# Reading a nanobody interface with YvbK

The target is YvbK, a putative N-acetyltransferase from Bacillota; the sequence used here may be a single domain of it. The site combines strands rich in hydrophobic side chains with neighbouring loops.

Target sequence: MKIRKVLENKKAYIDLLLLADEQESMIDKYLERGEMFVLDDDGVKAECVVTKEGDGIYEIKSIAVKPDCQRKGYGKN

Starting nanobody: QLQLVESGGGLVQAGGSMRLSCAASRNIILYRVGWHRQAPGKQRELVAKIFIEFISYADSVKGRFTISRDNTKNTVYLQMNSLKVEDTAVYYCAAWFDGQPPPYWGQGTQVTVSS

Predicted structure:
Amino acid sequence: MKIRKVLENKKAYIDLLLLADEQESMIDKYLERGEMFVLDDDGVKAECVVTKEGDGIYEIKSIAVKPDCQRKGYGKN
Amino acid sequence: QLQLVESGGGLVQAGGSMRLSCAASRNIILYRVGWHRQAPGKQRELVAKIFIEFISYADSVKGRFTISRDNTKNTVYLQMNSLKVEDTAVYYCAAWFDGQPPPYWGQGTQVTVSS
């Protein structure tokens, strides 16, 4: 199980991004400038996008876990 | 259910060091984890927080405290150096997911800094 940073083609994970924000236009407001991470646990199971909002200040703009993996404790509803 | 257990508190002289541990009962890799403290008669305040590689500190502890995590042990640490009497408080670990209302809290561990 590893967290890895997504350096290119962040929309390869559009299905995960849409779990957090239903509208692609809302995702477009932060995705390019955001730092994106994925959880790889025998395939990609979760994503988050974090933006810098000030000196040492970061905000989670998106976070989502595949529904079948939520029972494994990666994130709790 | 997520349970958090703090350890490592105690009595230490001013200028000394102490390391607190927050052990989680299960995987917290996608949780925000923070250390808070509450001195007698004061409101609980955030001291440090960590999410993935994103770390922040209260101004009063910058350069003296370091938060870190070991995901293989489901544990978050607070290394406290150059301790001051005003750091005396009960220190609480908290873990929360994506802005959910009050997260899981530990029971707290007392840190007492003597002059």
């Amino acid at each position: 199980m590893k967290i890895r940073k997504v350096l290119e083609n962040k929309k390869a994970y559009i299905d995960l991004l849409l779990l957090a924000d239903e509208q692609e236009s809302m995702i477009d407001k932060y995705l390019e400038r955001g730092e994106m991470f994925v959880l790889d646990d025998d395939g990609v199971k979760a994503e988050c996008v974090v933006t810098k909002e000030g000196d040492g200040i970061y905000e989670i703009k998106s976070i989502a876990v595949k529904p079948d993996c939520q029972r494994k404790g990666y994130g709790k509803n | 259910q997520l349970q958090l257990v703090e350890s490592g508190g105690g009595l230490v002289q001013a200028g000394g060091s102490m390391r607190l541990s927050c052990a989680a009962s299960r995987n917290i890799i996608l949780y925000r984890v923070g250390w808070h403290r509450q001195a007698p008669g004061k409101q609980r305040e955030l001291v440090a927080k960590i999410f993935i590689e994103f770390i922040s500190y209260a101004d009063s502890v910058k350069g003296r405290f370091t938060i870190s995590r070991d995901n293989t042990k489901n544990t978050v640490y607070l290394q406290m150096n150059s301790l001051k009497v005003e750091d005396t408080a009960v220190y609480y670990c908290a873990a929360w997911f994506d802005g959910q209302p009050p997260p899981y809290w530990g029971q707290g561990t007392q840190v007492t800094v003597s002059s």

Every effect on binding described here, like every structure, is computed rather than measured. Numbering runs sequentially along each chain, without an antibody scheme. All substitutions are in the binder, and each variant is compared with the template, the best design so far.

## 1. D98K

Problem: The binder's Asp98, in CDR3, rests against target Ile63. What follows when lysine reverses its charge?

Solution: The modelled interaction gets much weaker, and the template stays. No reliable binding geometry emerges, and the original contact does not explain so large a loss.

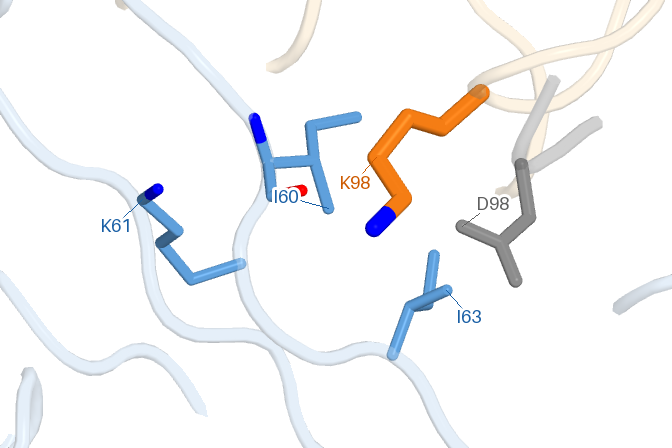
D98K laid onto the template's pose, with the old side chain gray, the new one orange, and target Ile60, Lys61 and Ile63 blue. These views use one predicted model apiece and draw its polar contacts as dashes; the description keeps to bonds found in a majority of the models.

## 2. F54I and Y104D

Problem: In CDR2, Phe54 lies against target Glu35, Phe37, Val50 and Tyr58, while CDR3's Tyr104 has no consistent target contact. What do isoleucine and aspartate do in their places?

Solution: The pair is predicted to weaken binding sharply, leaving the binder's placement uncertain. Lost aromatic packing is a plausible cause, but neither substitution is tested alone.

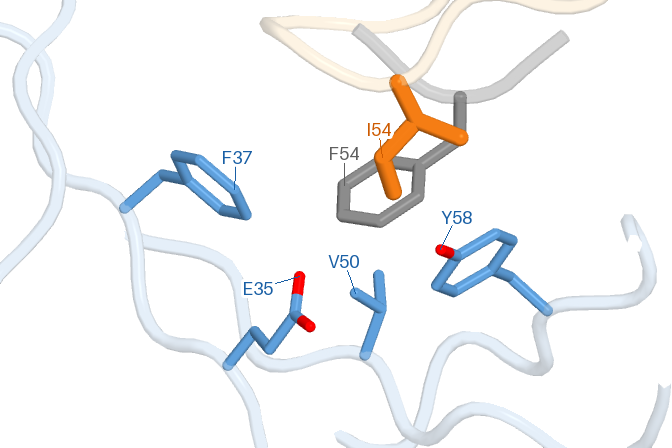
F54I beside target Glu35, Phe37, Val50 and Tyr58.

## 3. Q100V

Problem: Gln100, in CDR3, makes no lasting contact with the target. Does a hydrophobic valine change anything?

Solution: Predicted binding is about the same, so the template keeps glutamine. Valine grazes target Lys76, probably too lightly to matter, and binder Asp98 loses contact with target Ile63.

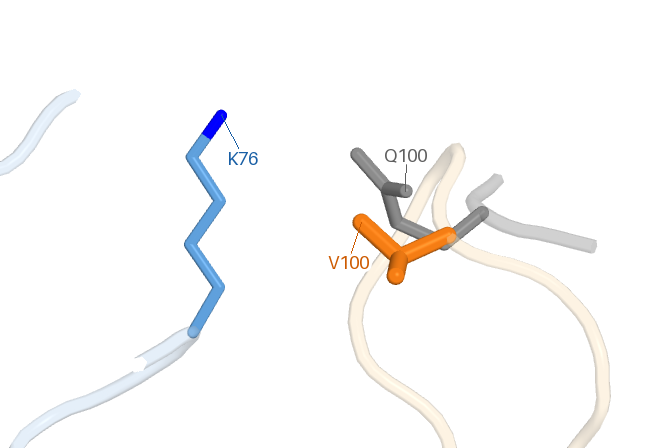
Q100V near target Lys76.

## 4. F51V

Problem: CDR2's Phe51 covers target Cys48, Val50, Ile60 and Ile63. How does valine, also hydrophobic, compare?

Solution: It is predicted to weaken binding greatly, with no dependable pose. Valine is probably too small to span this nonpolar patch across the strands.

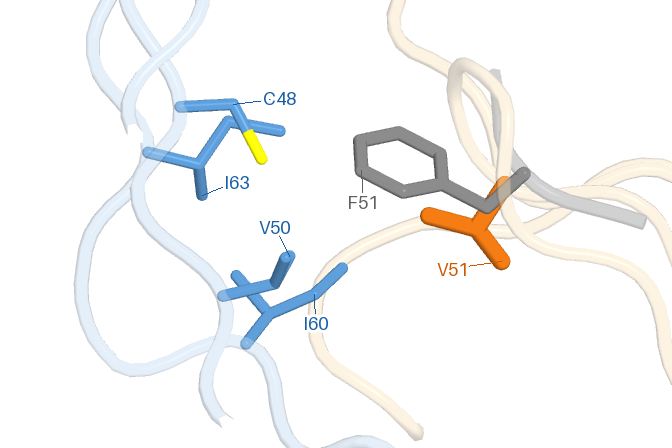
F51V with target Cys48, Val50, Ile60 and Ile63.

## 5. Y31V

Problem: Tyr31, in CDR1, only brushes the target loop from Gly73 to Lys76. What happens with valine here?

Solution: The modelled interaction becomes far weaker, and the binder cannot be placed reliably. Such light contacts hardly explain this; perhaps the ring helps shape the binder's own loops.

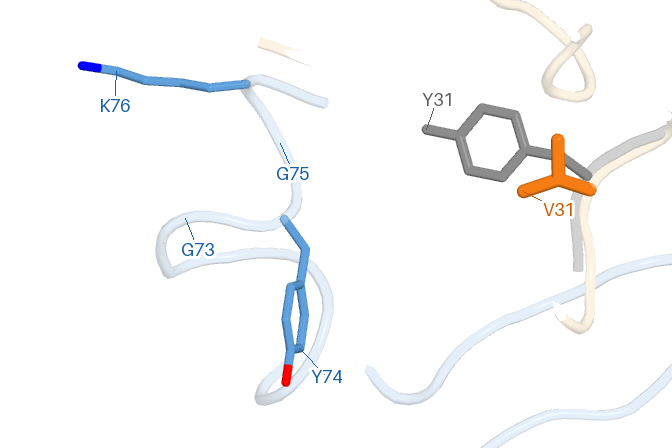
Y31V beside target Gly73, Tyr74, Gly75 and Lys76.

## 6. R32Y

Problem: CDR1's Arg32 just reaches target Ile60. What does tyrosine's ring do there?

Solution: Predicted binding is essentially unchanged, and the template stands. Tyrosine packs against Ile60, but binder Arg26 loses its hydrogen bond to the target's Gly73 backbone, and binder Asp98 leaves target Ile63. The gain and losses may cancel.

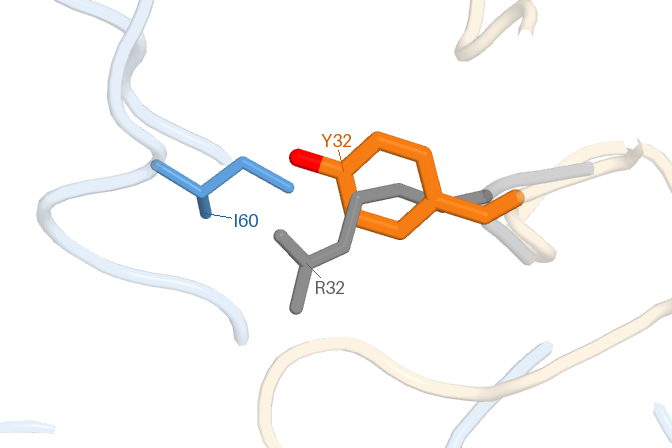
R32Y next to target Ile60.

## 7. R32T

Problem: Suppose the same binder arginine, at the edge of target Ile60, becomes a short, neutral threonine. Which way does binding move?

Solution: R32T is predicted to strengthen binding and enters the template. Threonine still only skims Ile60, and the same contacts disappear as with tyrosine, so contacts do not explain the gain. A compact side chain may fit this loop better.

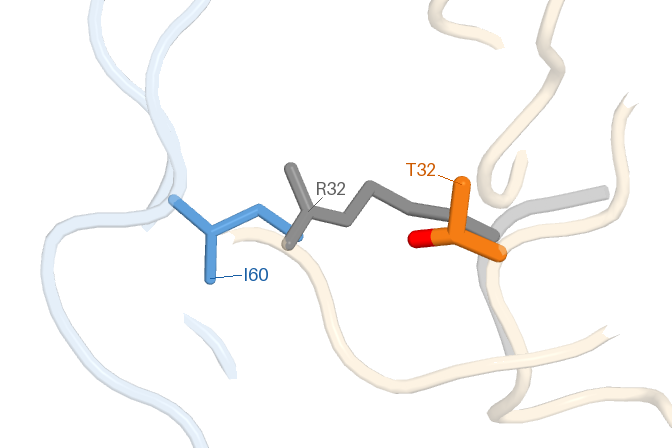
R32T next to target Ile60.

## 8. N27Y

Problem: Asn27, in CDR1, lightly meets target Met1 and Gly73. How does the larger tyrosine fare?

Solution: The modelled interaction gets weaker. Tyrosine settles against Met1, but binder Phe97 loses its packing on target Ile63. Bulk at the rim may disturb more valuable packing on the strands.

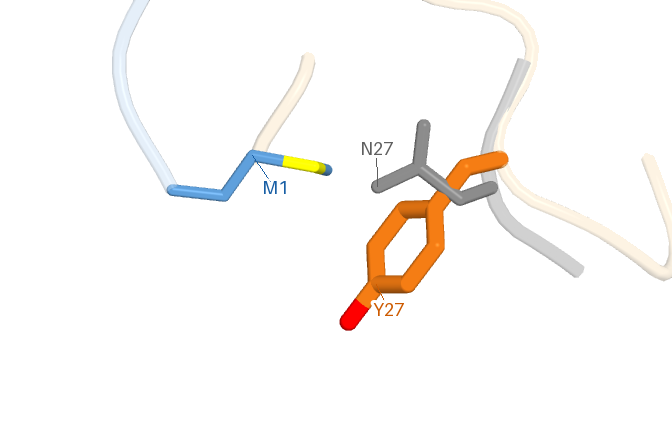
N27Y beside target Met1.

## 9. F51N

Problem: What if polar asparagine replaces binder Phe51 over target Cys48, Val50, Ile60 and Ile63?

Solution: Predicted binding weakens drastically, with no convincing arrangement of the complex. A small amide likely covers little of this patch and finds few hydrogen-bond partners to replace the water it sheds.

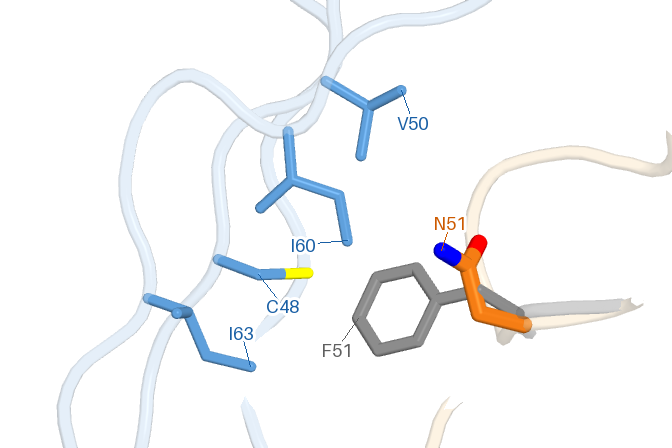
F51N laid onto the template's pose, with target Cys48, Val50, Ile60 and Ile63.

## 10. Y31A and F54G

Problem: Binder Tyr31 now rests on target Gly75, and binder Phe54 on target Glu35, Phe37, Val50 and Tyr58. What comes of alanine and glycine in their places?

Solution: The modelled interaction is much weaker and its geometry unresolved. Removing both rings probably costs packing, and glycine may loosen CDR2, but their effects cannot be separated.

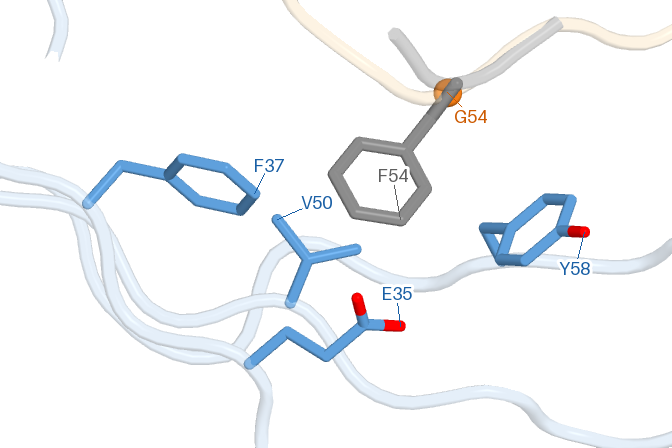
F54G laid onto the template's pose, with target Glu35, Phe37, Val50 and Tyr58.

## 11. T32M

Problem: Binder Thr32 makes slight contact with target Ile60. How does a longer, nonpolar methionine compare?

Solution: Methionine is predicted to weaken binding. It engages Ile60 no more firmly, while binder Tyr31 and Phe97 lose their packing on target Gly75 and Ile63, respectively. This fits a preference for a short side chain here.

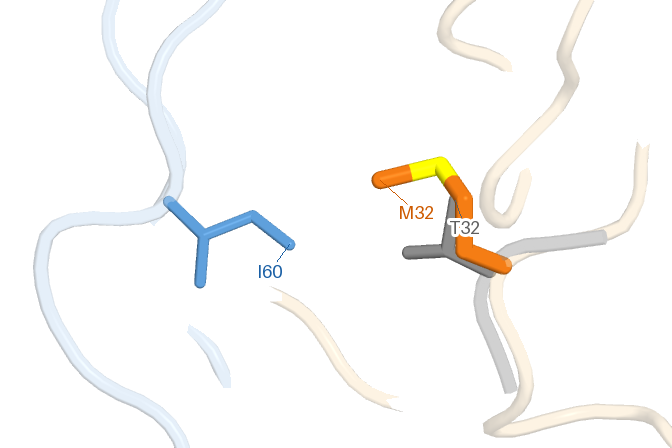
T32M near target Ile60.

## 12. L30R and I55Y

Problem: CDR1's Leu30 leans on target Tyr74, and CDR2's Ile55 grazes target Gly56 and Tyr58. What happens when they become arginine and tyrosine?

Solution: Together they make the modelled interaction far weaker, with no trustworthy pose. Arginine may put a charge where nonpolar packing is needed, although the tyrosine could also contribute.

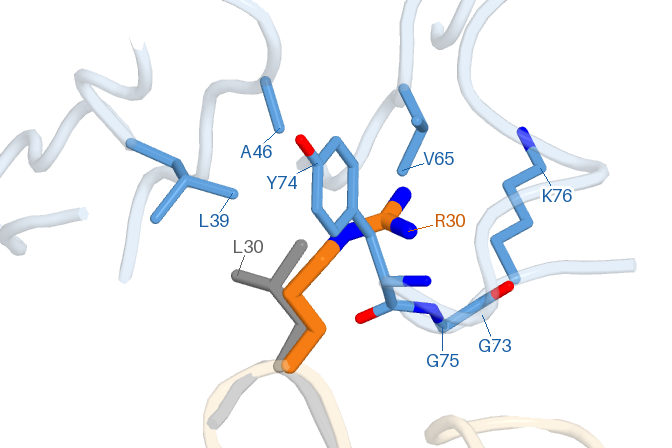
L30R laid onto the template's pose, with target residues including Leu39, Ala46, Val65 and Tyr74.

## 13. F51L

Problem: Leucine is closer to phenylalanine in size than valine is. How does it serve at binder position 51, where the ring meets target Cys48, Val50, Ile60 and Ile63?

Solution: It too is predicted to weaken binding severely, and the binder finds no clear placement. Taken with valine and asparagine, this suggests the patch needs a broad, flat ring as well as hydrophobicity.

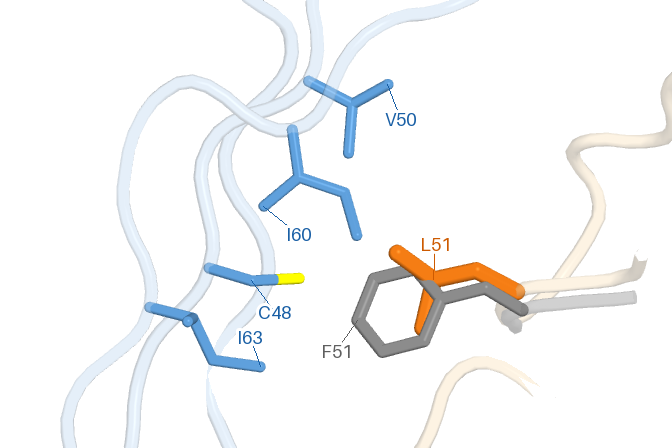
F51L with target Cys48, Val50, Ile60 and Ile63.

## 14. N27I and F51L

Problem: Binder Asn27 brushes target Met1 and Gly73, while binder Phe51 covers the nonpolar strand patch. What if isoleucine at 27 accompanies leucine at 51?

Solution: The modelled interaction again gets much weaker, without a settled pose. F51L alone does the same, so it probably accounts for the loss.

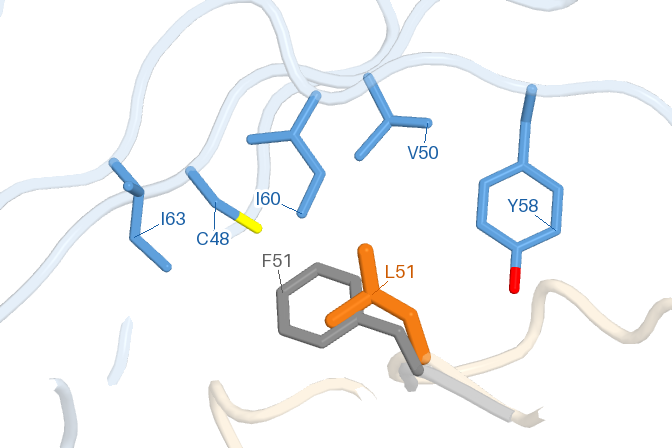
F51L with target Cys48, Val50, Tyr58, Ile60 and Ile63.

## 15. I55V

Problem: Binder Ile55 sits at the fringe of target Gly56 and Tyr58. Does trimming one carbon to give valine matter?

Solution: The modelled interaction gets stronger, and I55V joins R32T in the template. Valine keeps the same faint contacts, which leaves the gain unexplained.

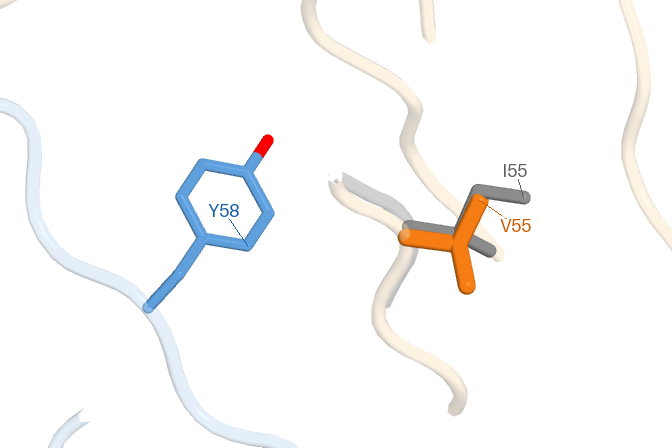
I55V beside target Tyr58.

## 16. V55K

Problem: Binder Val55 only skims target Gly56 and Tyr58. What about a long, charged lysine?

Solution: Predicted binding holds roughly level, so valine stays. Lysine touches those residues just as lightly, while binder Arg26 regains its bond to target Gly73 and binder Ile29 meets target Met1. The charge can probably remain in solvent.

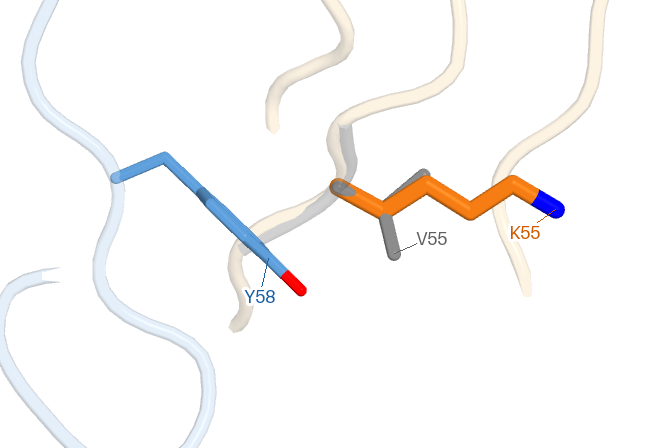
V55K beside target Tyr58.

## 17. K49V

Problem: Lys49, in CDR2, lies along target Tyr58. What does shortening it to valine do?

Solution: This is predicted to weaken binding greatly. The binder adopts a different pose, with its Val49 against target Met1. Lysine's long side chain may help set the original orientation.

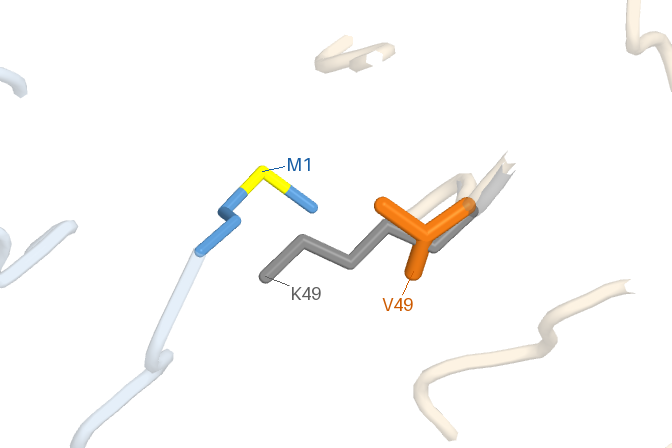
K49V near target Met1, with the old binder laid onto the new pose.

## 18. S56E and D98K

Problem: CDR2's Ser56 contacts target Tyr58, and CDR3's Asp98 now rests on target Ile60. What results from glutamate at 56 with lysine at 98?

Solution: The pair is predicted to strengthen binding, and both enter the template. Binder Glu56 packs against target Ile57 and Tyr58 and hydrogen-bonds to the latter's backbone. Binder Lys98 lies across target Ile60 and Ile63, presumably using its hydrocarbon stem, and binder Arg26 again bonds to target Gly73.

Neither substitution can take sole credit. D98K alone greatly weakens predicted binding in the starting design, so its effect appears to depend on the surrounding sequence.

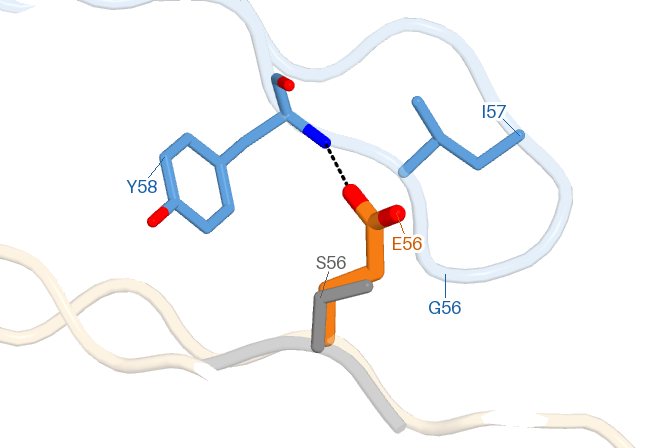
S56E with target Gly56, Ile57 and Tyr58.

## 19. E56S and F97M

Problem: Binder Glu56 engages target Ile57 and Tyr58, while CDR3's Phe97 meets target Ile63, Val65 and Gly75. What if serine returns and methionine replaces the ring?

Solution: The modelled interaction gets weaker, and the template is retained. Serine merely brushes target Gly56, without the backbone bond, and methionine keeps Ile63 and Gly75 but misses Val65. Binder Phe54 loses target Lys52, although binder Gln100 gains a hydrogen bond to the target's Lys76 backbone. Either substitution, or both, could be responsible.

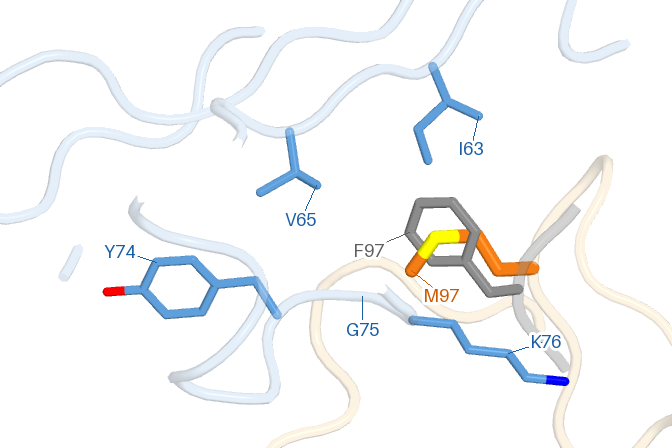
F97M with target Ile63, Val65, Tyr74, Gly75 and Lys76.

## The resulting design

The best design is variant 18, carrying R32T, I55V, S56E and D98K. It is predicted to bind far more strongly than the start, and its interface is modelled with confidence.

Final sequence: QLQLVESGGGLVQAGGSMRLSCAASRNIILYTVGWHRQAPGKQRELVAKIFIEFVEYADSVKGRFTISRDNTKNTVYLQMNSLKVEDTAVYYCAAWFKGQPPPYWGQGTQVTVSS

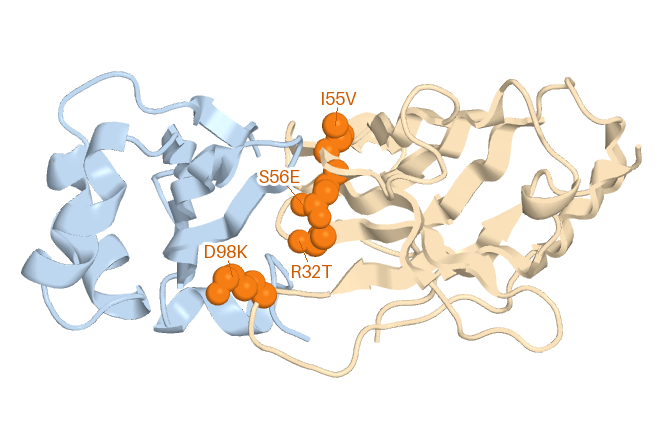
The whole final complex, with the target pale blue, the binder pale orange and side chains that differ from the start as orange spheres.

## What this target wants

The predictions favor aromatic rings over the target's hydrophobic strands. Binder Phe51 is the clearest case, covering target Cys48, Val50, Tyr58, Ile60 and Ile63. Binder Phe54 and Phe97 extend that cover, although they are only replaced in paired substitutions. Binder Ile29, Leu30 and Ile52 add nonpolar packing around target Ile3, Phe37, Leu39 and Tyr74.

Around this core, the models favor a binder with Tyr31 against the target's Gly75 loop, the long Lys49 on target Tyr58, a compact threonine at 32, and valine or lysine at 55. Binder Glu56, reaching a target strand's backbone, is favored together with Lys98 over the target's isoleucines.

The predictions argue against shrinking binder Phe51, Tyr31 or Lys49, and against a long side chain at 32 or tyrosine at 27. A new contact at the rim does not reliably strengthen modelled binding, especially when packing on the strands is lost with it.